Side-chain swaps in a nanobody modelled against a Streptomyces EthD family reductase

The target was an EthD family reductase from Streptomyces.

Target sequence: MHRIVVEYFGPADPDAFDARYRDEHVALVRAIPGLVDFHLSHPRGLRGVTPYLVAEMSFADEDAVATALRSAELAEAREHAAGFEVASTALYTSSPRQP

Starting nanobody, numbered sequentially along the chain: QVQLQESGGGLVQAGGSLRLSCAASGTDLSRYVNGWYRQAPGKERELVAGITRFGSTNYADSVKSRFTISRDNAKNTVYLQMNSLKPEDTAVYYCAAFSVRKAAEIYWGQGTQVTVSS

In silico complex, binder last:
């Protein structure tokens, strides 16, 4: 599985962020072509800087990730996410494997 | 003033079908992302089906292949066709419309009850 990961840090109003994510952003993410799985978590910090919310989007292969990254649906999800009041975000791809 | 009005809910036996409608006034639905959501007693509201401004559709895993969302721009109406209904589909169904660019701009209908008897 290949993933697109978004981390959100320091929302100005966590309750408003969560509500808008649930009610609006989820619908945009689910429209992304090739999406296989979509998971959310609110991590609990143990050491270092911890994101408030982690969004993990899974795809079958690297071609599916590339198609998603250039899709209008992902662009619309990114435009919507730019309206969140957060301290910062991180966006990256990841392909987890067993060592 | 934007208003969304759901209709088509009711009581149906398991295996049956219903078609929900969401008629909009005060705006053009094609400007928004549209979705159908549901909330059963004691559960959080969940997205059931969505349709983007581009016409791309998406579904929750629990309803995939059984439910179909569609939009008729001429009638300014979004539909949810629900086939092969199961008792676990019992919930209040809400239609919603939101703008991608405008913060806190989401409109909700009042909800319509769907009850699936075994």
């Amino acid at each position: 599985m290949h993933r697109i990961v978004v981390e959100y840090f320091g929302p100005a109003d966590p309750d408003a962020f969560d509500a808008r994510y649930r009610d609006e952003h989820v619908a945009l993410v689910r429209a992304i072509p090739g999406l296989v799985d979509f998971h959310l978590s609110h991590p609990r910090g143990l050491r270092g800087v911890t994101p408030y919310l982690v969004a993990e989007m899974s795809f079958a292969d690297e071609d599916a990730v590339a198609t998603a990254l250039r899709s209008a649906e992902l662009a619309e999800a990114r435009e919507h996410a730019a309206g969140f009041e957060v301290a910062s975000t991180a966006l990256y791809t990841s392909s987890p494997r067993q060592p | 003033q934007v208003q969304l009005q759901e209709s088509g809910g009711g009581l149906v036996q398991a295996g049956g079908s219903l078609r929900l409608s969401c008629a909009a006034s005060g705006t053009d639905l094609s400007r928004y992302v549209n979705g159908w959501y549901r909330q059963a007693p004691g559960k959080e509201r969940e997205l059931v089906a969505g349709i983007t401004r581009f016409g791309s559709t998406n579904y929750a895993d629990s309803v995939k292949s059984r439910f179909t969302i569609s939009r008729d721009n001429a009638k300014n109406t979004v539909y949810l066709q629900m086939n092969s209904l199961k008792p676990e589909d019992t919930a209040v169904y809400y239609c919603a419309a939101f703008s991608v660019r405008k913060a806190a701009e989401i409109y909700w209908g009042q909800g319509t009850q769907v009850t699936v008897s075994s």

All structures and effects on binding are a prediction model's plausible estimates, and none was measured.

The first mutant, R53K/S56D/V100T/A103F, gave a predicted loss. In CDR2, Lys53 kept the salt bridge to target Glu76, but Asp56 replaced serine's hydrogen bond to target Glu73 with a presumably repulsive pairing of negative charges. In CDR3, Thr100 hydrogen-bonded to Glu76 but gave up valine's contacts with target Glu79 and His80, while Phe103 found no stable partner. Binder Val33 also lost touch with target Leu28.

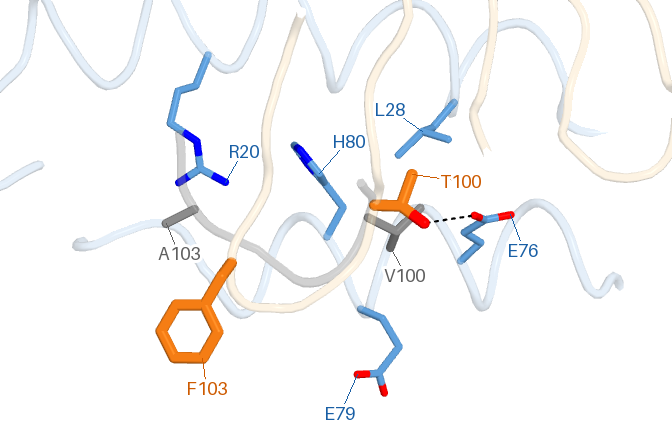
V100T and A103F near target Arg20, Leu28, Glu76, Glu79 and His80, with old side chains gray, new ones orange and target residues blue. These views use one predicted model apiece and draw its polar contacts as dashes; some don't hold up in repeat predictions, and the text doesn't count them.

Computed binding fell sharply with N58R/F98L/S99Y/R101V, which could not be placed reliably on the target. In the parent sequence, Asn58 in CDR2 lay against target Arg30 and Ala31, Phe98 in CDR3 covered target Glu24, Ala27 and Leu28, and Arg101 paired with target Glu79. An arginine beside Arg30 or a smaller side chain at 98 could each have been costly.

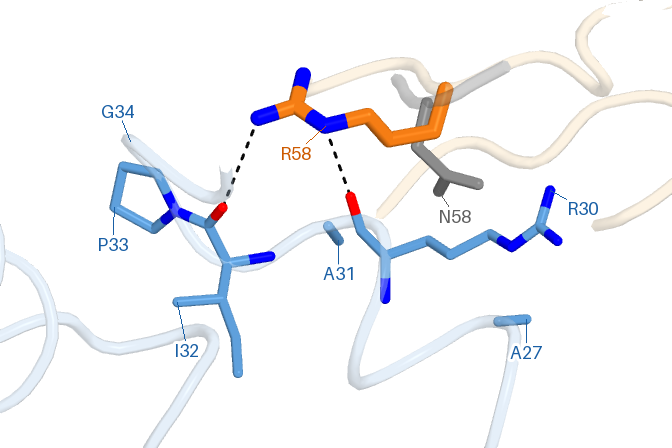
N58R beside target Arg30 and Ala31.

T52N/S56Q/N58E/F98Y also produced a large predicted loss. The model settled on no binding mode, so the new contacts were unknown. The swaps altered the residues facing target Glu73 and Arg30, and added a hydroxyl to the ring over Ala27 and Leu28, a nonpolar patch that may accommodate it poorly.

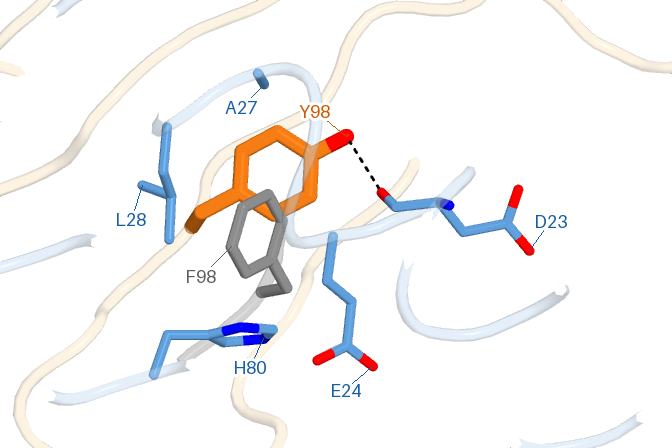
F98Y near target Glu24, Ala27 and Leu28.

For N58H/F98R/V100Y/I106N, computed binding went far down, again without a dependable complex. Binder Phe98 and Val100 had both touched target Leu28, and Ile106 in CDR3 had rested against target Asp23 and Glu24. Replacing this hydrophobic group with charged, bulkier or polar side chains plausibly spoiled the fit.

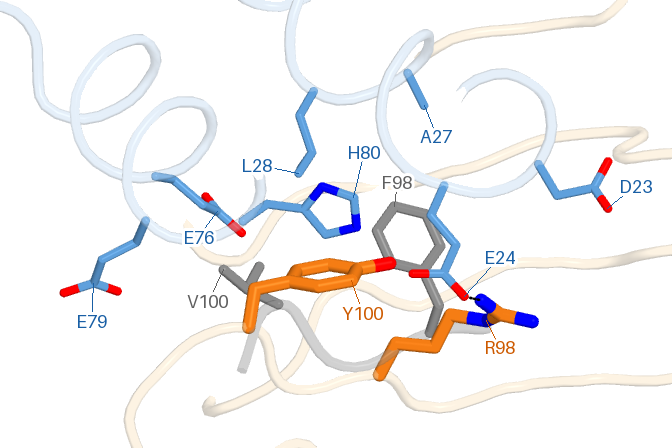
V100Y and F98R near target Ala27, Leu28, Glu76 and His80.

A large predicted loss followed V33L/F54Y/V100D/A103L, whose position on the target was uncertain. The swaps enlarged Val33 in CDR1, next to target Leu28, and Phe54 in CDR2, next to target Ala72 and Glu76. In the old arrangement, Asp100 would also have brought a negative charge between Leu28 and the acidic Glu76 and Glu79.

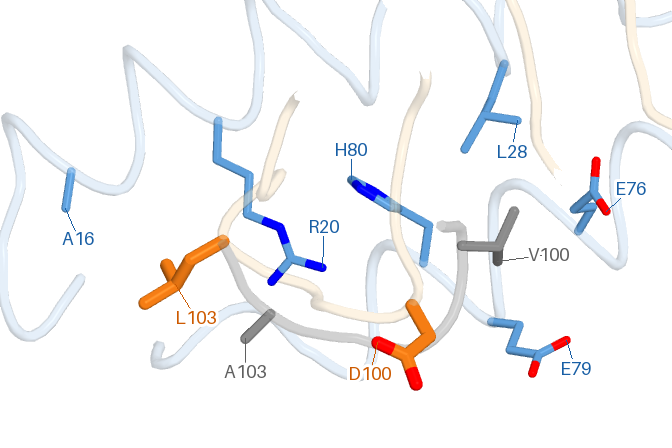
V100D and A103L, overlaid on the parent's pose, near target Arg20, Leu28, Glu76 and Glu79.

R53Q/F98V/S99Y/A103L sent computed binding steeply down and yielded no trustworthy complex. Binder Ser99 and Ala103 had made little or no contact. The more evident sacrifices were the charge that paired position 53 with target Glu76 and the broad aromatic face at 98.

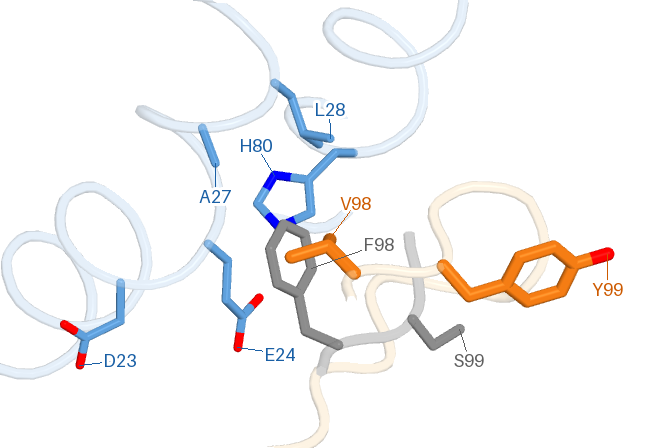
F98V and S99Y near target Glu24, Ala27 and Leu28.

With N58E/F98Y/V100W/K102S, the predicted loss was again large and the binding mode unresolved. Binder Lys102 had only grazed target Arg20. Tryptophan may have been too big for valine's site among target Leu28, Glu76, Glu79 and His80, although the swaps at 58 and 98 had also appeared together in an earlier large loss.

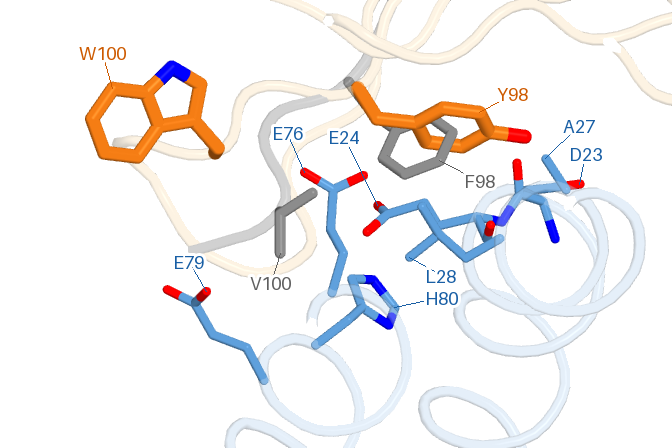
V100W and F98Y, overlaid on the parent's pose, near target Leu28, Glu76 and His80.

The single swap A103P left computed binding essentially unchanged and was not kept. Proline, like alanine, only brushed target Arg20, so this CDR3 position appeared to tolerate a more rigid backbone.

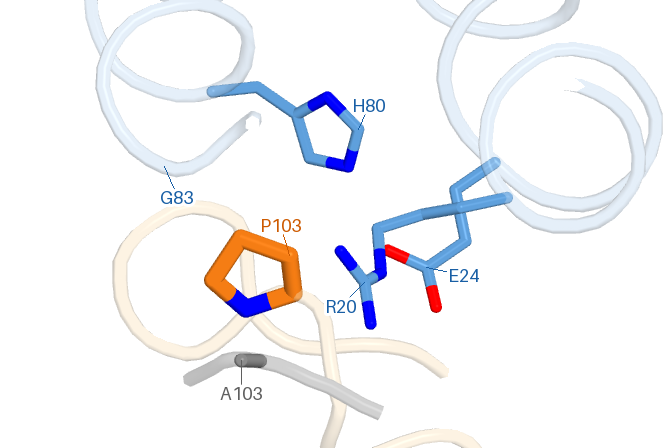
A103P near target Arg20 and His80.

The mutant T52N/R53H/N58D/S99R showed a large predicted loss, with no reliable placement. Binder Thr52 had been marginal to the interface, but histidine at 53, usually uncharged, would be a poor salt-bridge partner for target Glu76. Asp58 might have been expected to pair with target Arg30, yet the mutant gave no sign of such a benefit.

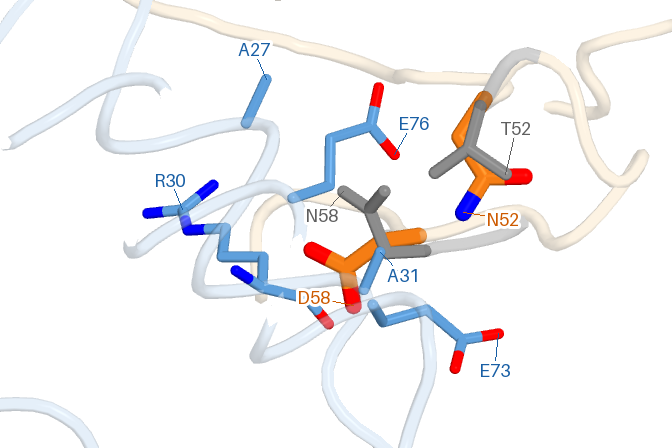
N58D and T52N near target Arg30, Ala31 and Glu76.

Computed binding dropped heavily for F54Y/S56H/F98N/K102D, and its contacts could not be assigned. Besides changing the CDR2 residues facing target Ala72, Glu73 and Glu76, it put a small polar amide at 98, probably inadequate cover for target Ala27 and Leu28.

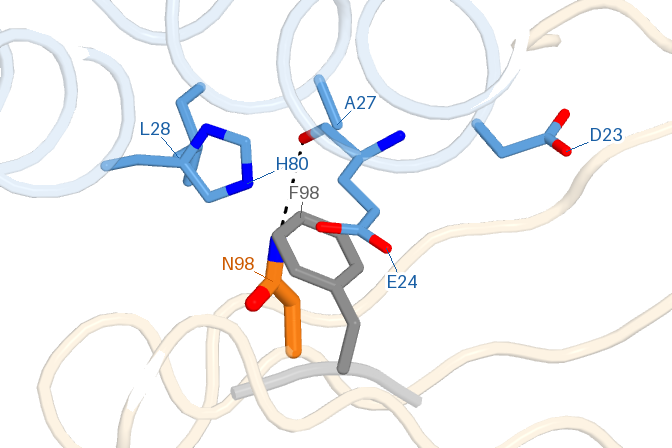
F98N near target Glu24, Ala27 and Leu28.

Y32K/R53K/F54R/S56R gave a predicted gain and became the parent sequence. Arg54 kept phenylalanine's contact with target Ala72 and formed a salt bridge to Glu76, from which Lys53 largely withdrew. Arg56 still touched target Glu73 but reached further than serine, lying against Pro33 in a target loop and hydrogen-bonding to the backbone of Ala31. Position 32 in CDR1 made no lasting contact before or after. Long, positive side chains seemed to suit this acidic helix, though neither arginine was introduced alone.

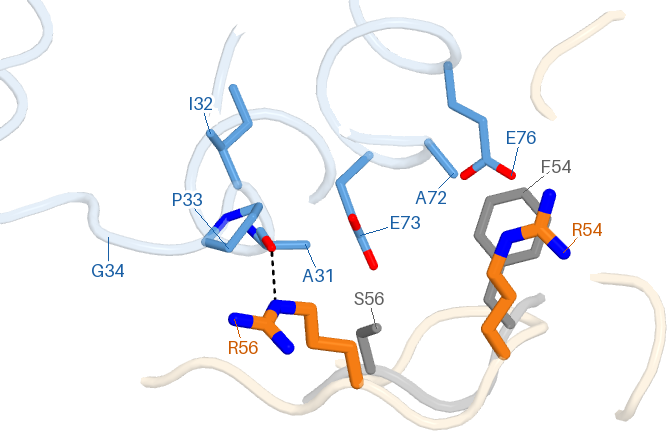
S56R and F54R near target Ala31, Pro33, Ala72, Glu73 and Glu76.

R101S made no appreciable difference to computed binding and was not adopted. The salt bridge to target Glu79 disappeared, as did the contact between binder Val100 and target His80, while binder Lys102 gained a backbone hydrogen bond to target Arg20. The bridge was apparently dispensable, or its loss was offset.

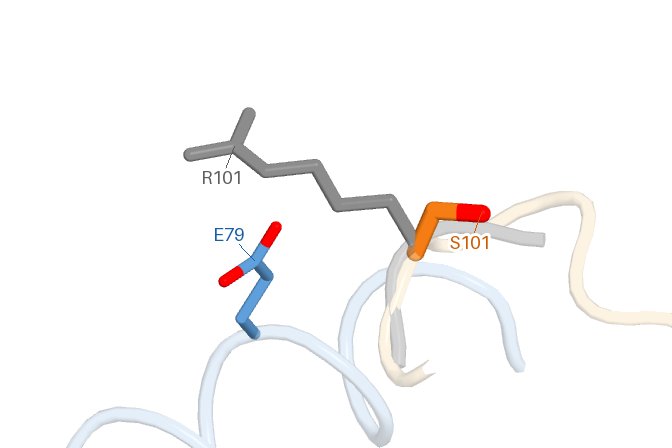
R101S beside target Glu79.

V33Y/N58W/A103R/A104W brought a large predicted loss. Arg103 exchanged alanine's contact with target His80 for a salt bridge to Glu85 and hydrogen bonds involving Arg20 and Gly83, but sat near the positive charge of Arg20. Trp104 found no steady partner. Tyr33 touched target Ala27 instead of Leu28, and Trp58 kept Arg30 but not Ala31. Binder framework residue Leu47 lost both its contact with target Val26 and its backbone hydrogen bond to Arg30, suggesting that the larger side chains had shifted the nanobody on this helix.

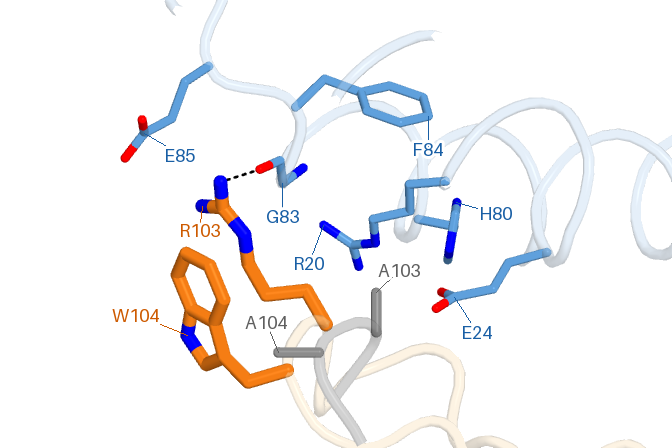
A103R and A104W near target Arg20, His80, Gly83 and Glu85.

Computed binding went up with V33T/R101S/A104S/I106R, and all four swaps were carried forward. Thr33, similar in size to valine, stayed against target Leu28. Where isoleucine had simply touched target Asp23 and Glu24, Arg106 formed a salt bridge to Glu24, despite the like charge of Arg20 nearby. Binder Lys53 regained its bridge to target Glu76, while Ser101 and Ser104 hardly engaged the target. Since R101S alone had been neutral, the new charge pairs were a plausible but unproven source of the gain.

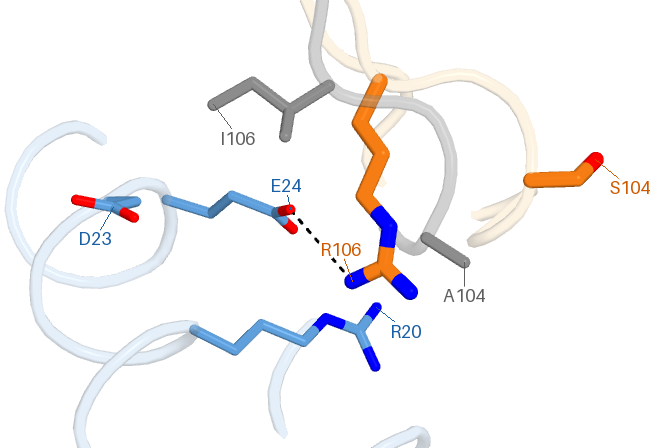
I106R and A104S near target Arg20, Asp23 and Glu24.

R54Y on its own caused a predicted loss. Tyrosine lay against target Glu76 but offered neither arginine's salt bridge nor its contact with Ala72. This isolated swap supported the value of a long, positive side chain at 54.

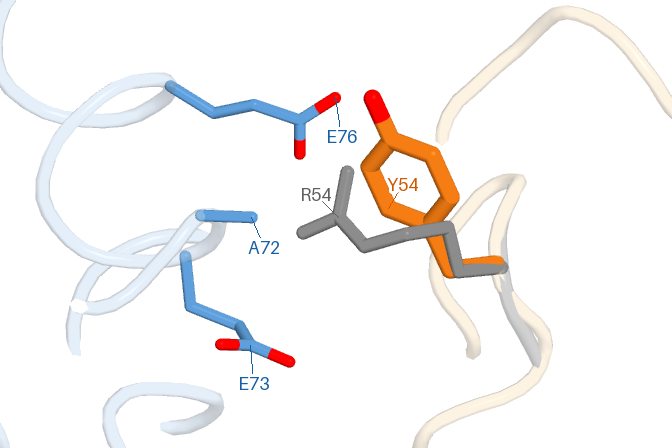
R54Y near target Ala72, Glu73 and Glu76.

Tried on the updated parent sequence, A103P gave a predicted gain and was kept. The contacts did not explain it: alanine's faint touch on target Arg20 vanished, and binder framework residue Asp61 came near the like-charged target Asp37. Proline may have steadied CDR3, but any such benefit depended on the surrounding sequence, since the same swap had earlier been neutral.

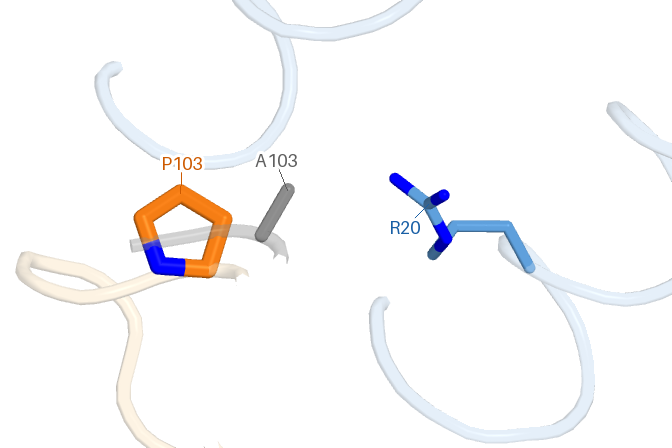
A103P near target Arg20.

R56Y/N58D/Y59W/F98W drove computed binding far down and left no credible complex. It removed Arg56, which by then had a salt bridge to target Glu73 as well as its contacts with Ala31 and Pro33. It also changed Asn58 and the peripheral Tyr59, both near target Arg30, and enlarged the ring at 98, so no single cause could be identified.

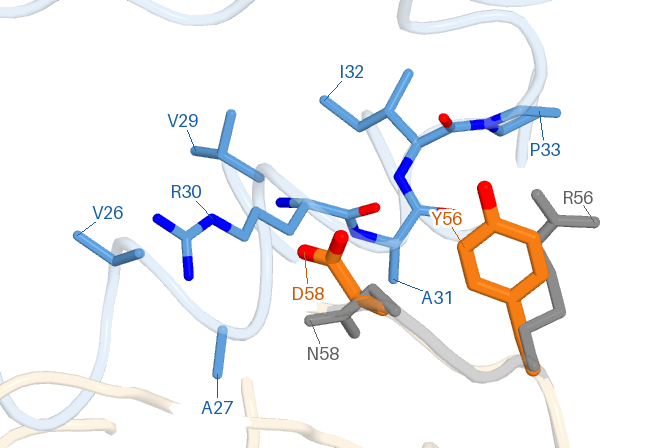
R56Y and N58D, overlaid on the parent's pose, near target Arg30, Ala31 and Pro33.

The best design overall was therefore Y32K/V33T/R53K/F54R/S56R/R101S/A103P/A104S/I106R, with a confidently modelled interface and a large predicted gain over the start.

Final sequence: QVQLQESGGGLVQAGGSLRLSCAASGTDLSRKTNGWYRQAPGKERELVAGITKRGRTNYADSVKSRFTISRDNAKNTVYLQMNSLKPEDTAVYYCAAFSVSKPSERYWGQGTQVTVSS

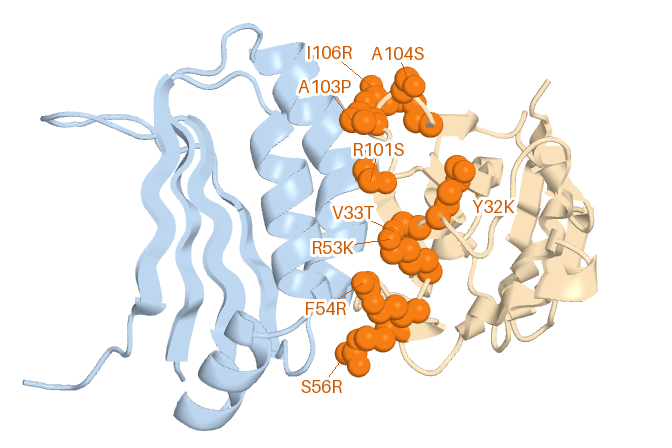
The whole final complex, with the target pale blue, the nanobody pale orange and side chains that differ from the start shown as orange spheres.

Overall, the predictions favored a hydrophobic center bordered by positive charges. At the center, binder Phe98, Val100 and a compact valine or threonine at 33 met target Leu28. Framework residues supported them, with Leu47 against target Val26, Ala27 and Arg30, and Tyr37, Arg45 and Trp108 around target Asp23. At the border, the preferred side chains were Lys53 and Arg54 for target Glu76, Arg56 for Glu73 and the neighboring loop, and Arg106 for Glu24. Position 101 did not need a charge, and proline at 103 was neutral or helpful.

The predictions argued against acidic residues facing target Glu73, Glu76 or Glu79, tyrosine in place of Arg54, and extra bulk at binder position 33. They also favored leaving Phe98, Val100 and Asn58, the partner of target Arg30, unchanged. Every mutant that altered one of these showed a predicted loss, although each carried other swaps that may have shared the responsibility.